# Designing a nanobody against a bacterial globin-sensor protein

A surface that mixes charged and nonpolar side chains poses a chemical problem: a binder gains by burying hydrocarbon, but pays for each neighboring charge that it strips of water without supplying a partner. The helical site studied here, on a bacterial globin-sensor domain-containing protein, was of this kind, with valine and isoleucine set among acidic and basic residues.

Target sequence: MVDSIKLLDVTEQNVEEIAEHWAMEVQKNKRTTHYQNIKKEKLVVYAIDFYRNLKKLLVPDDRIEFTQKYFLKYAKKCHEIGIPLHEAIYGLNLMRRHMWLYADFQAIFIDALEHNQAIDSIMRIMLMMDYAVYEITQYYLDKQ

Starting nanobody (VHH): EVQLVESGGGLVQAGGSLRLSCVASGIPSLSKAMAWYRQPPGNERDWVATIYKDSTFYADSVKGRFTVSRDNAKNTLYLQMNSLEPEDTATYYCWDLTRDIWGQGTLVTVSS

Predicted complex (target, then binder):
């Protein structure tokens, strides 16, 4: 069921383009100013890693450990490159937003079944984001 | 079928140089994001280098000694390894980061 979600398929097929759009936005956005200190191409590589792992992060099974390990690694990376907590969270939310904006711009959701599947995938992504916010916040607090 | 095939590994003395190649088949071009990893005997795979378009990034342990490059006309990724040390002994893997495809690996052994 997760493998047939059109939003995830579109994301997987367009990972580099979506990552480039995210990297451009995160460097110009006034809420993520510390990302300007990092070479855009490096940010693109980080975002490619996120988008290509998205299906694994959303599989509804005993994969909570994978998701926790992934966002611990994400938090460590953000902290190492000098991204403050609030920007690390906002930048991650922008990754979700750009995936949806890309799909909507392509007008790929043309019937009710595909639209309902897209809504389900967004709700699963929002749950994943809840776990991510927890892990990232805890990591940064532990480093204080 | 998309395949990455590494070559150019072998036995080399400390201080020597070696050039690894990774040839892609079954696709019209390499992904913009490609990487090299290595797995020392009995250890996990460690990141070595990444290339995105014309930008290159290196692990601290290899910075200044290794150079990643590519030839898009030949669908080939390269790793030039200079000033090799015994600690560089590992199986080296090519990775298409975007497609999540790994090569089979090529063994590099650096003798003292």
């Amino acid at each position: 069921m997760v493998d047939s979600i059109k939003l995830l398929d579109v994301t997987e097929q367009n990972v580099e383009e979506i990552a480039e759009h995210w990297a451009m936005e995160v460097q110009k956005n006034k809420r993520t100013t510390h990302y300007q200190n990092i070479k855009k191409e490096k940010l693109v590589v980080y975002a490619i890693d996120f988008y290509r792992n998205l299906k694994k992060l959303l599989v509804p099974d005993d994969r909570i450990e994978f998701t926790q390990k992934y966002f611990l690694k994400y938090a460590k990376k953000c902290h190492e490159i000098g991204i403050p907590l609030h920007e690390a969270i906002y930048g991650l939310n922008l990754m979700r937003r750009h995936m949806w904006l890309y799909a909507d711009f392509q007008a790929i959701f043309i019937d009710a079944l595909e639209h309902n599947q897209a809504i389900d995938s967004i709700m699963r992504i929002m749950l994943m984001m809840d776990y991510a916010v927890y892990e990232i916040t805890q990591y940064y607090l532990d480093k204080q | 079928e998309v395949q990455l095939v590494e070559s150019g590994g072998g036995l080399v003395q400390a201080g020597g140089s070696l050039r690894l190649s990774c040839v892609a088949s079954g696709i019209p071009s390499l992904s913009k994001a490609m990487a090299w990893y290595r797995q020392p005997p009995g250890n996990e795979r460690d990141w070595v280098a990444t290339i995105y378009k014309d930008s290159t990034f290196y692990a601290d342990s290899v910075k200044g000694r290794f150079t990643v490059s590519r030839d898009n006309a030949k669908n080939t990724l390269y790793l030039q390894m200079n000033s090799l040390e015994p600690e560089d002994t590992a199986t080296y893997y090519c990775w298409d980061l975007t497609r999540d495809i790994w090569g089979q690996g090529t063994l590099v052994t650096v003798s003292s």

All structures and binding effects here were computed, not measured. Residues are numbered sequentially along each chain, without an antibody numbering scheme, and CDR1 to CDR3 are the nanobody's binding loops. Each step mutated the current lead, the best design up to that point.

1. The predicted verdict on K32T+D54E+L97Y was much weaker binding. In the starting binder, Lys32 of CDR1 formed a salt bridge with target Glu20 and a backbone hydrogen bond with Glu16. Leu97 of CDR3 rested on target Ile48, while Asp54 of CDR2 had no lasting partner. The variant could not be placed reliably, so no single mutation could be blamed, and the starting design stayed.

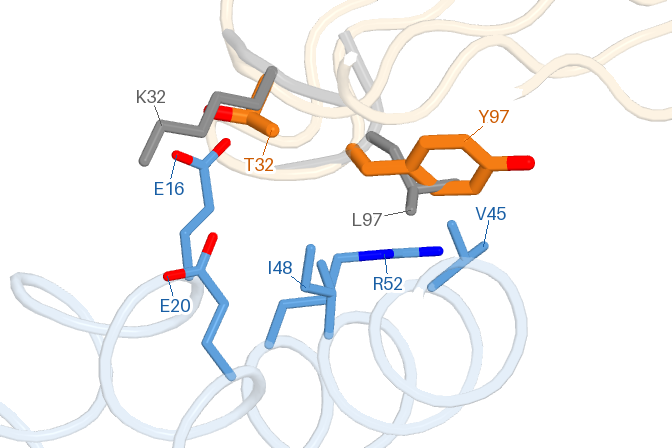
L97Y and K32T overlaid on the earlier pose near target Glu16, Glu20 and Ile48, with old side chains gray, new ones orange and target residues blue. Throughout, dashed lines are the polar contacts of just the one model drawn; the text goes by what most predictions agree on, which may be fewer bonds.

2. The K32N+T98L+D100Y variant was compared with the current lead, and its modeled binding was better. Binder Asn32 gave up the salt bridge but hydrogen-bonded to target Glu16. In CDR3, Leu98 exchanged threonine's hydrogen bond to Glu16 for packing against target Ile48 and a backbone hydrogen bond with Arg52. Binder Tyr100 lay against that arginine, where aspartate had paired with its charge. Added nonpolar contact may have outweighed the lost ion pairs. All three mutations were carried forward.

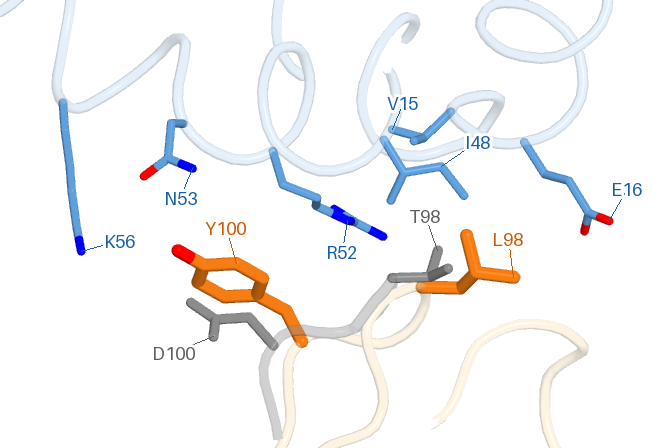
T98L and D100Y beside target Glu16, Ile48 and Arg52.

3. Against the current lead, S55R+F57K+L98W was predicted to give a far poorer binder. In CDR2, Ser55 had hydrogen-bonded to target Lys39, and Phe57 had leaned on target Glu41 and Lys42. New positive charges near those lysines, or a bulky tryptophan in place of binder Leu98, may have been unwelcome, but no dependable pose emerged. The set was dropped.

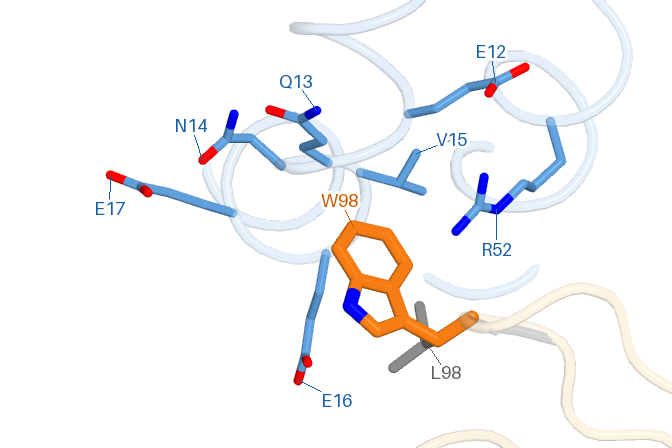
L98W overlaid on the earlier pose near target Val15, Glu16 and Arg52.

4. The computed reading of N32L+F57L+L97I was a large loss in affinity. Leucine could not reproduce the side-chain hydrogen bonding of binder Asn32, a partner of target Glu16. The binder also lost its ring at 57, while the replaced Leu97 had only grazed the target. Without a credible model of the complex, the cause stayed open, and the lead was unchanged.

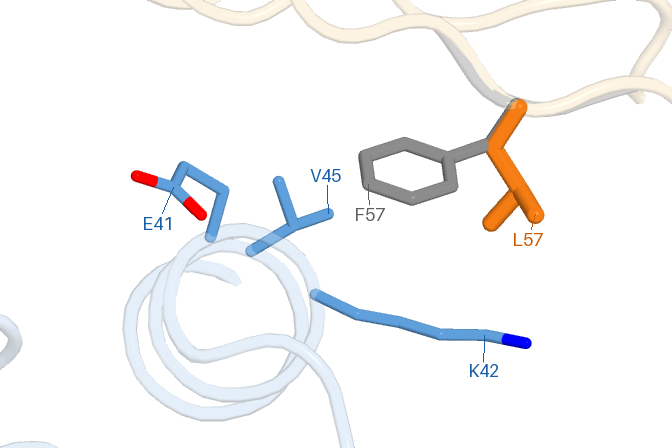
F57L overlaid on the earlier pose near target Glu41, Lys42 and Val45.

5. The main point about F57L alone was that it weakened the predicted interaction. The binder shifted, and Leu57 met target Val45, Tyr46 and Asp49 instead of Glu41 and Lys42. Framework Asp60 gained a salt bridge to target Lys73, but binder Asn32 left target Glu16 and binder Thr50 left Val45. The gains apparently failed to cover the losses, and the variant was set aside.

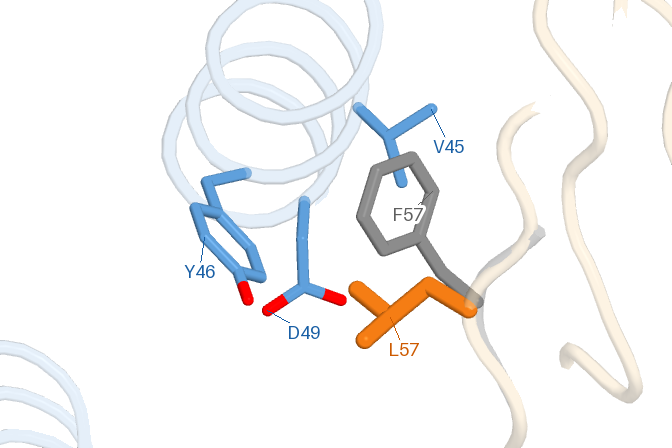
F57L near target Val45, Tyr46 and Asp49, with the old binder overlaid on the new pose.

6. For L97Y in the binder, the predicted verdict was improved binding. Leucine had only brushed target Val45, Ile48 and Arg52, whereas the longer tyrosine settled against Val45 and Asp49. Elsewhere in CDR3, Leu98 reached target Val15, and Tyr100 reached target Asn53 and Lys56. A ring with a polar tip plausibly suited this border between hydrocarbon and charge. Tyr97 joined the current lead, although it had belonged to the rejected set in step 1.

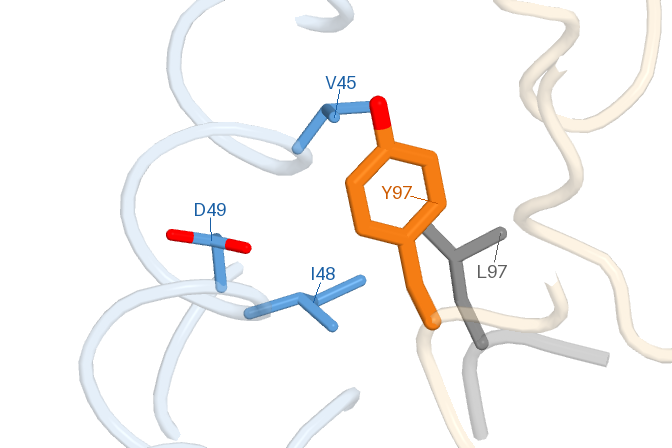
L97Y beside target Val45, Ile48 and Asp49.

7. The D54E variant was weighed against the current lead, and its computed binding was about equivalent. Neither acid at this CDR2 position engaged the target steadily, so the extra methylene presumably had little to act on. Asp54 was retained.

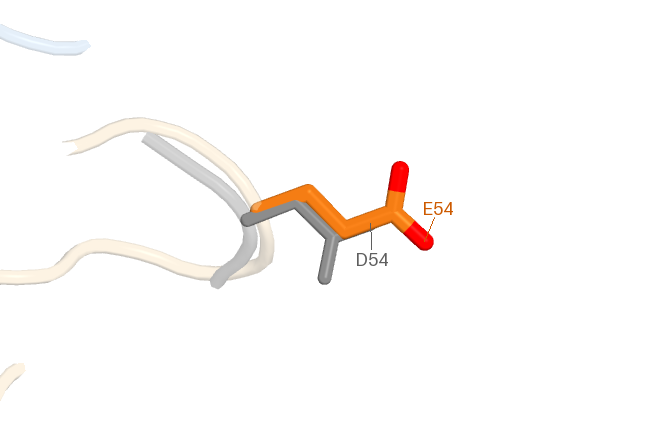
D54E, with no target residue close enough to be drawn.

8. Y97R+L98W+Y100L was predicted to leave the nanobody a far poorer binder. The replaced CDR3 residues had together covered target Val15, Val45, Ile48, Asp49 and Arg52, and binder Tyr100 had also hydrogen-bonded to target Asn53. Removing both tyrosines while enlarging the leucine probably spoiled the loop's fit, though the variant's position was too uncertain to tell. It was discarded.

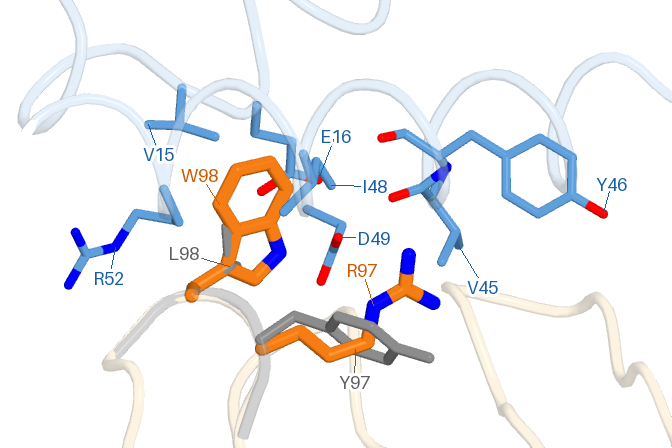
L98W and Y97R overlaid on the earlier pose near target Val15, Ile48 and Asp49.

9. The modeling suggested that N32T made no real difference to affinity. Binder Thr32 preserved the hydrogen bond to target Glu16 while losing asparagine's packing against it. A different small polar residue evidently sufficed, but the current lead kept Asn32.

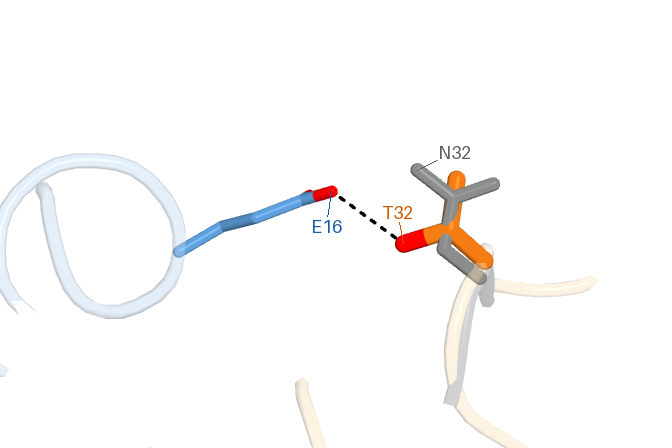
N32T beside target Glu16.

10. P28G left the predicted interaction essentially alone. This CDR1 position had no stable target contact before or after, and exchanging rigid proline for flexible glycine carried no evident cost. Pro28 remained.

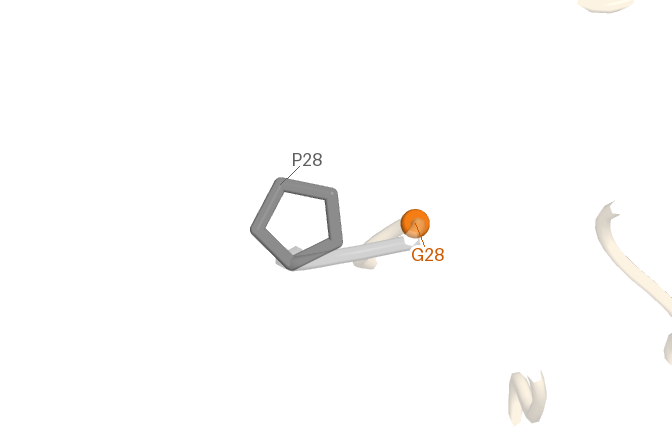
P28G, with no target residue near enough to appear.

11. The computed verdict on A33Y was sharply worsened binding. Ala33 of CDR1 had sat just within reach of target Ile48, and the tyrosine variant found no convincing pose. The likeliest inference was a lack of room: a light contact need not mark a space waiting to be filled. Alanine was kept.

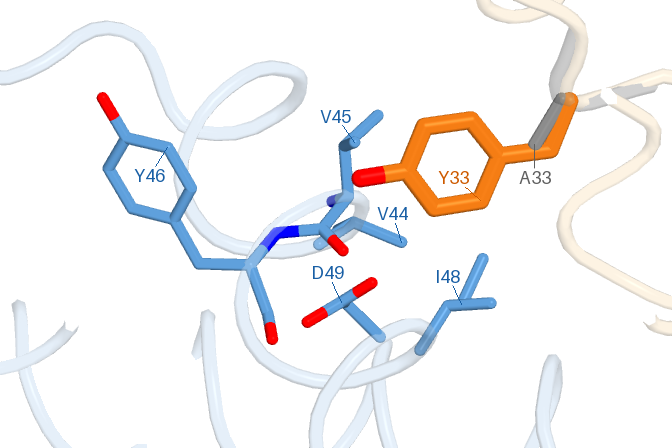
A33Y overlaid on the earlier pose near target Val44, Val45 and Ile48.

12. When N32P+Y97L+Y100D was set against the current lead, its modeled binding was far worse. Binder Pro32, unable to donate a hydrogen bond, lost its hold on target Glu16. Binder Leu97 contacted target Ile48 and Arg52 in place of Val45 and Asp49. Binder Asp100 only skimmed Arg52 despite their opposite charges, and the contacts with target Asn53 and Lys56 vanished. None of the mutations was kept.

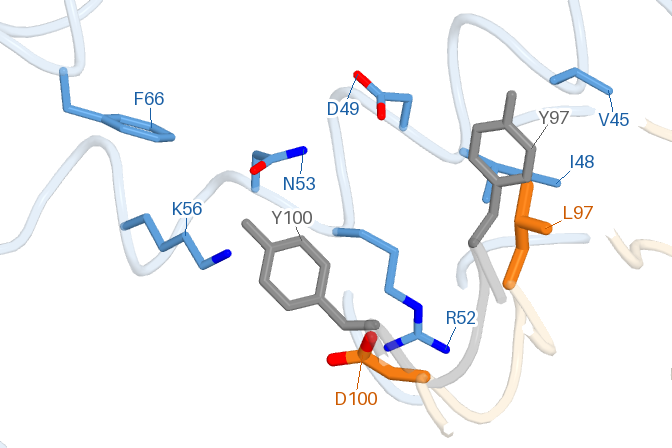
Y97L and Y100D near target Val45, Asp49, Arg52 and Asn53.

13. Relative to the current lead, N32H+L98F+Y100F was expected to make a much poorer binder. Binder His32 still bonded to target Glu16, and binder Phe98 kept leucine's contacts while adding Glu16. Binder Phe100 packed as before but, lacking a hydroxyl, lost the hydrogen bond to target Asn53. Such modest changes did not readily explain so large a decline. The lead stood.

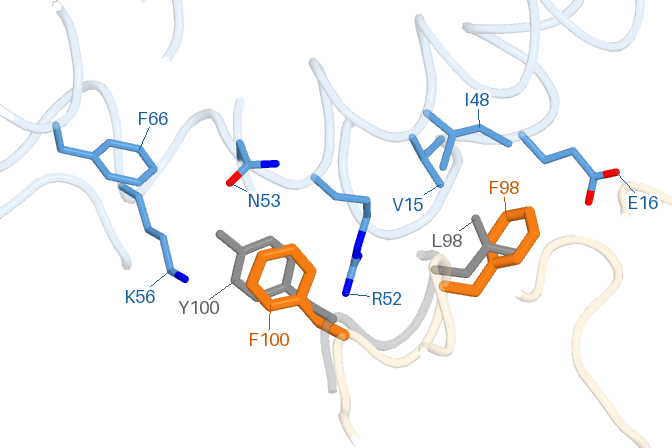
L98F and Y100F near target Val15, Ile48, Arg52 and Asn53.

14. For Y52L+Y97K+Y100K, the calculation pointed to a large loss in affinity. Tyr52 of CDR2 had hydrogen-bonded to target Glu16 and Glu20 while covering Val44, Val45 and Ile48. Leucine could offer only the nonpolar part of that service, and flexible lysines were probably poor substitutes for the CDR3 rings. No trustworthy pose resulted, and all three tyrosines stayed.

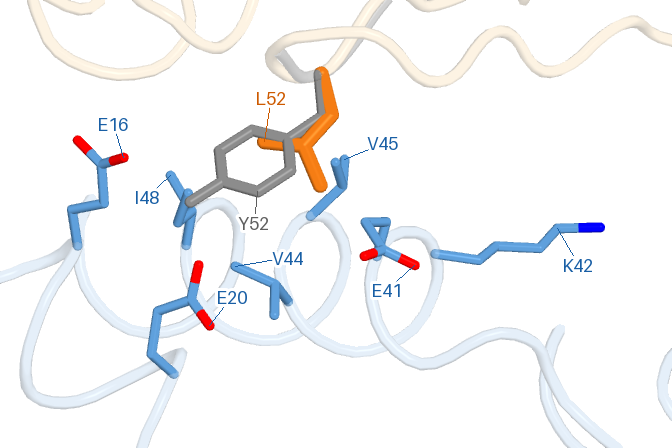
Y52L overlaid on the earlier pose near target Glu16, Glu20, Val44 and Ile48.

15. The effect of D54G+Y97L+Y100D was to weaken the modeled interaction greatly. Binder position 54 remained unengaged, while Leu97 and Asp100 repeated the contact changes of step 12, and binder Leu98 again lost target Val15. The recurrence implicated the shared removal of the tyrosines, and the variant was rejected.

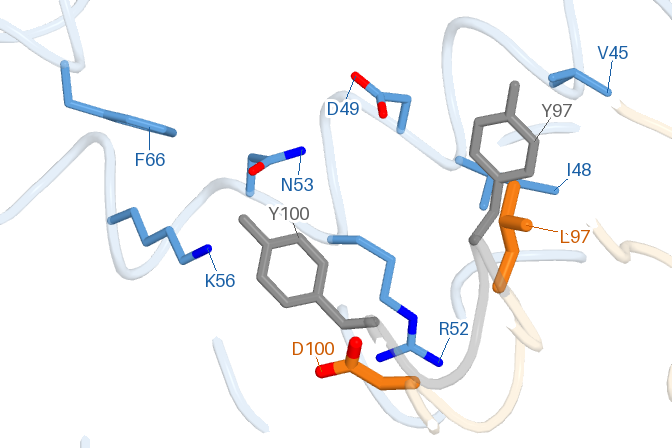
Y97L and Y100D near target Ile48, Asp49, Arg52 and Lys56.

16. On D54E+F57L+L98Q, the predicted verdict was improved binding. The pose shifted, placing binder Leu57 on target Tyr46 and Asp49 and pairing binder Asp60 with target Lys73. Binder Ala33 and Lys53 gained packing on target Glu16 and Glu41, respectively, although binder Asn32 and Tyr52 lost their hydrogen bonds to Glu16. The new Glu54 only brushed Glu41, and Gln98 traded leucine's contacts for a faint touch on Glu16. Since F57L had hurt an earlier lead and D54E had been neutral, the gain may have depended on Gln98 or on the combination; the contacts did not settle which. All three were adopted.

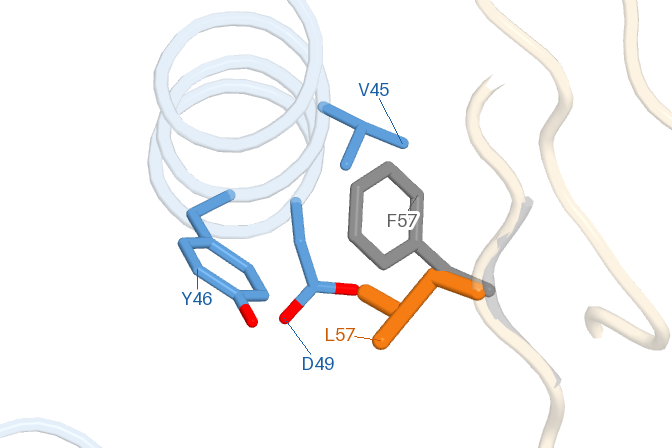
F57L beside target Val45, Tyr46 and Asp49, with the old binder superimposed on the new pose.

The design from step 16 was the best overall. It carried K32N+D54E+F57L+L97Y+T98Q+D100Y and was predicted to bind far better than the start, with a confidently modeled interface.

Final sequence: EVQLVESGGGLVQAGGSLRLSCVASGIPSLSNAMAWYRQPPGNERDWVATIYKESTLYADSVKGRFTVSRDNAKNTLYLQMNSLEPEDTATYYCWDYQRYIWGQGTLVTVSS

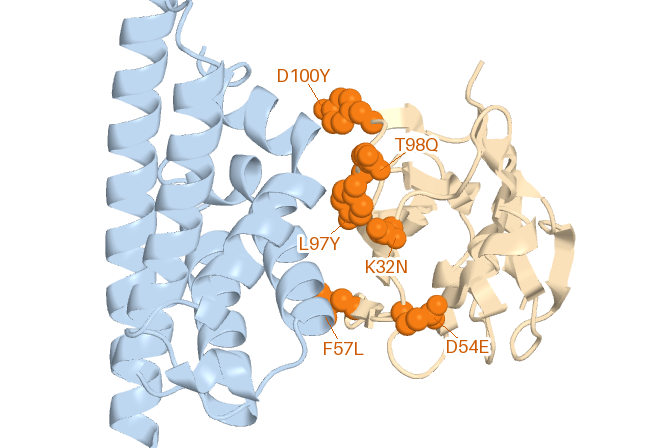
The whole final complex, with the target pale blue, the binder pale orange and side chains that differ from the start as orange spheres.

The predictions for this target favored tyrosines, which combine a broad packing surface with a hydrogen-bonding tip, at binder positions 52, 97 and 100. In the final pose, Tyr52 covered target Val44 and Ile48 and bonded to Glu20. Tyr97 had moved onto target Val15 and Ile48, and Tyr100 onto target Glu12 and Gln13, bonding to the former. Of these three, only Tyr97 was tested alone.

Supporting contacts came from binder Thr50 on target Val45, binder Ser55 bonding to target Glu41, and framework Trp47 and Asp60 on target Arg52 and Lys73. Leucine at binder position 57 was favored only alongside Glu54 and Gln98. The models also preferred a small residue at 33, accepted asparagine or threonine at 32, and were indifferent to the single mutations at 28 and 54. They argued against bulk at 33 and against replacing the three tyrosines. Large aromatics at 98 and added positive charges also fared poorly, though these were only ever tried in combinations.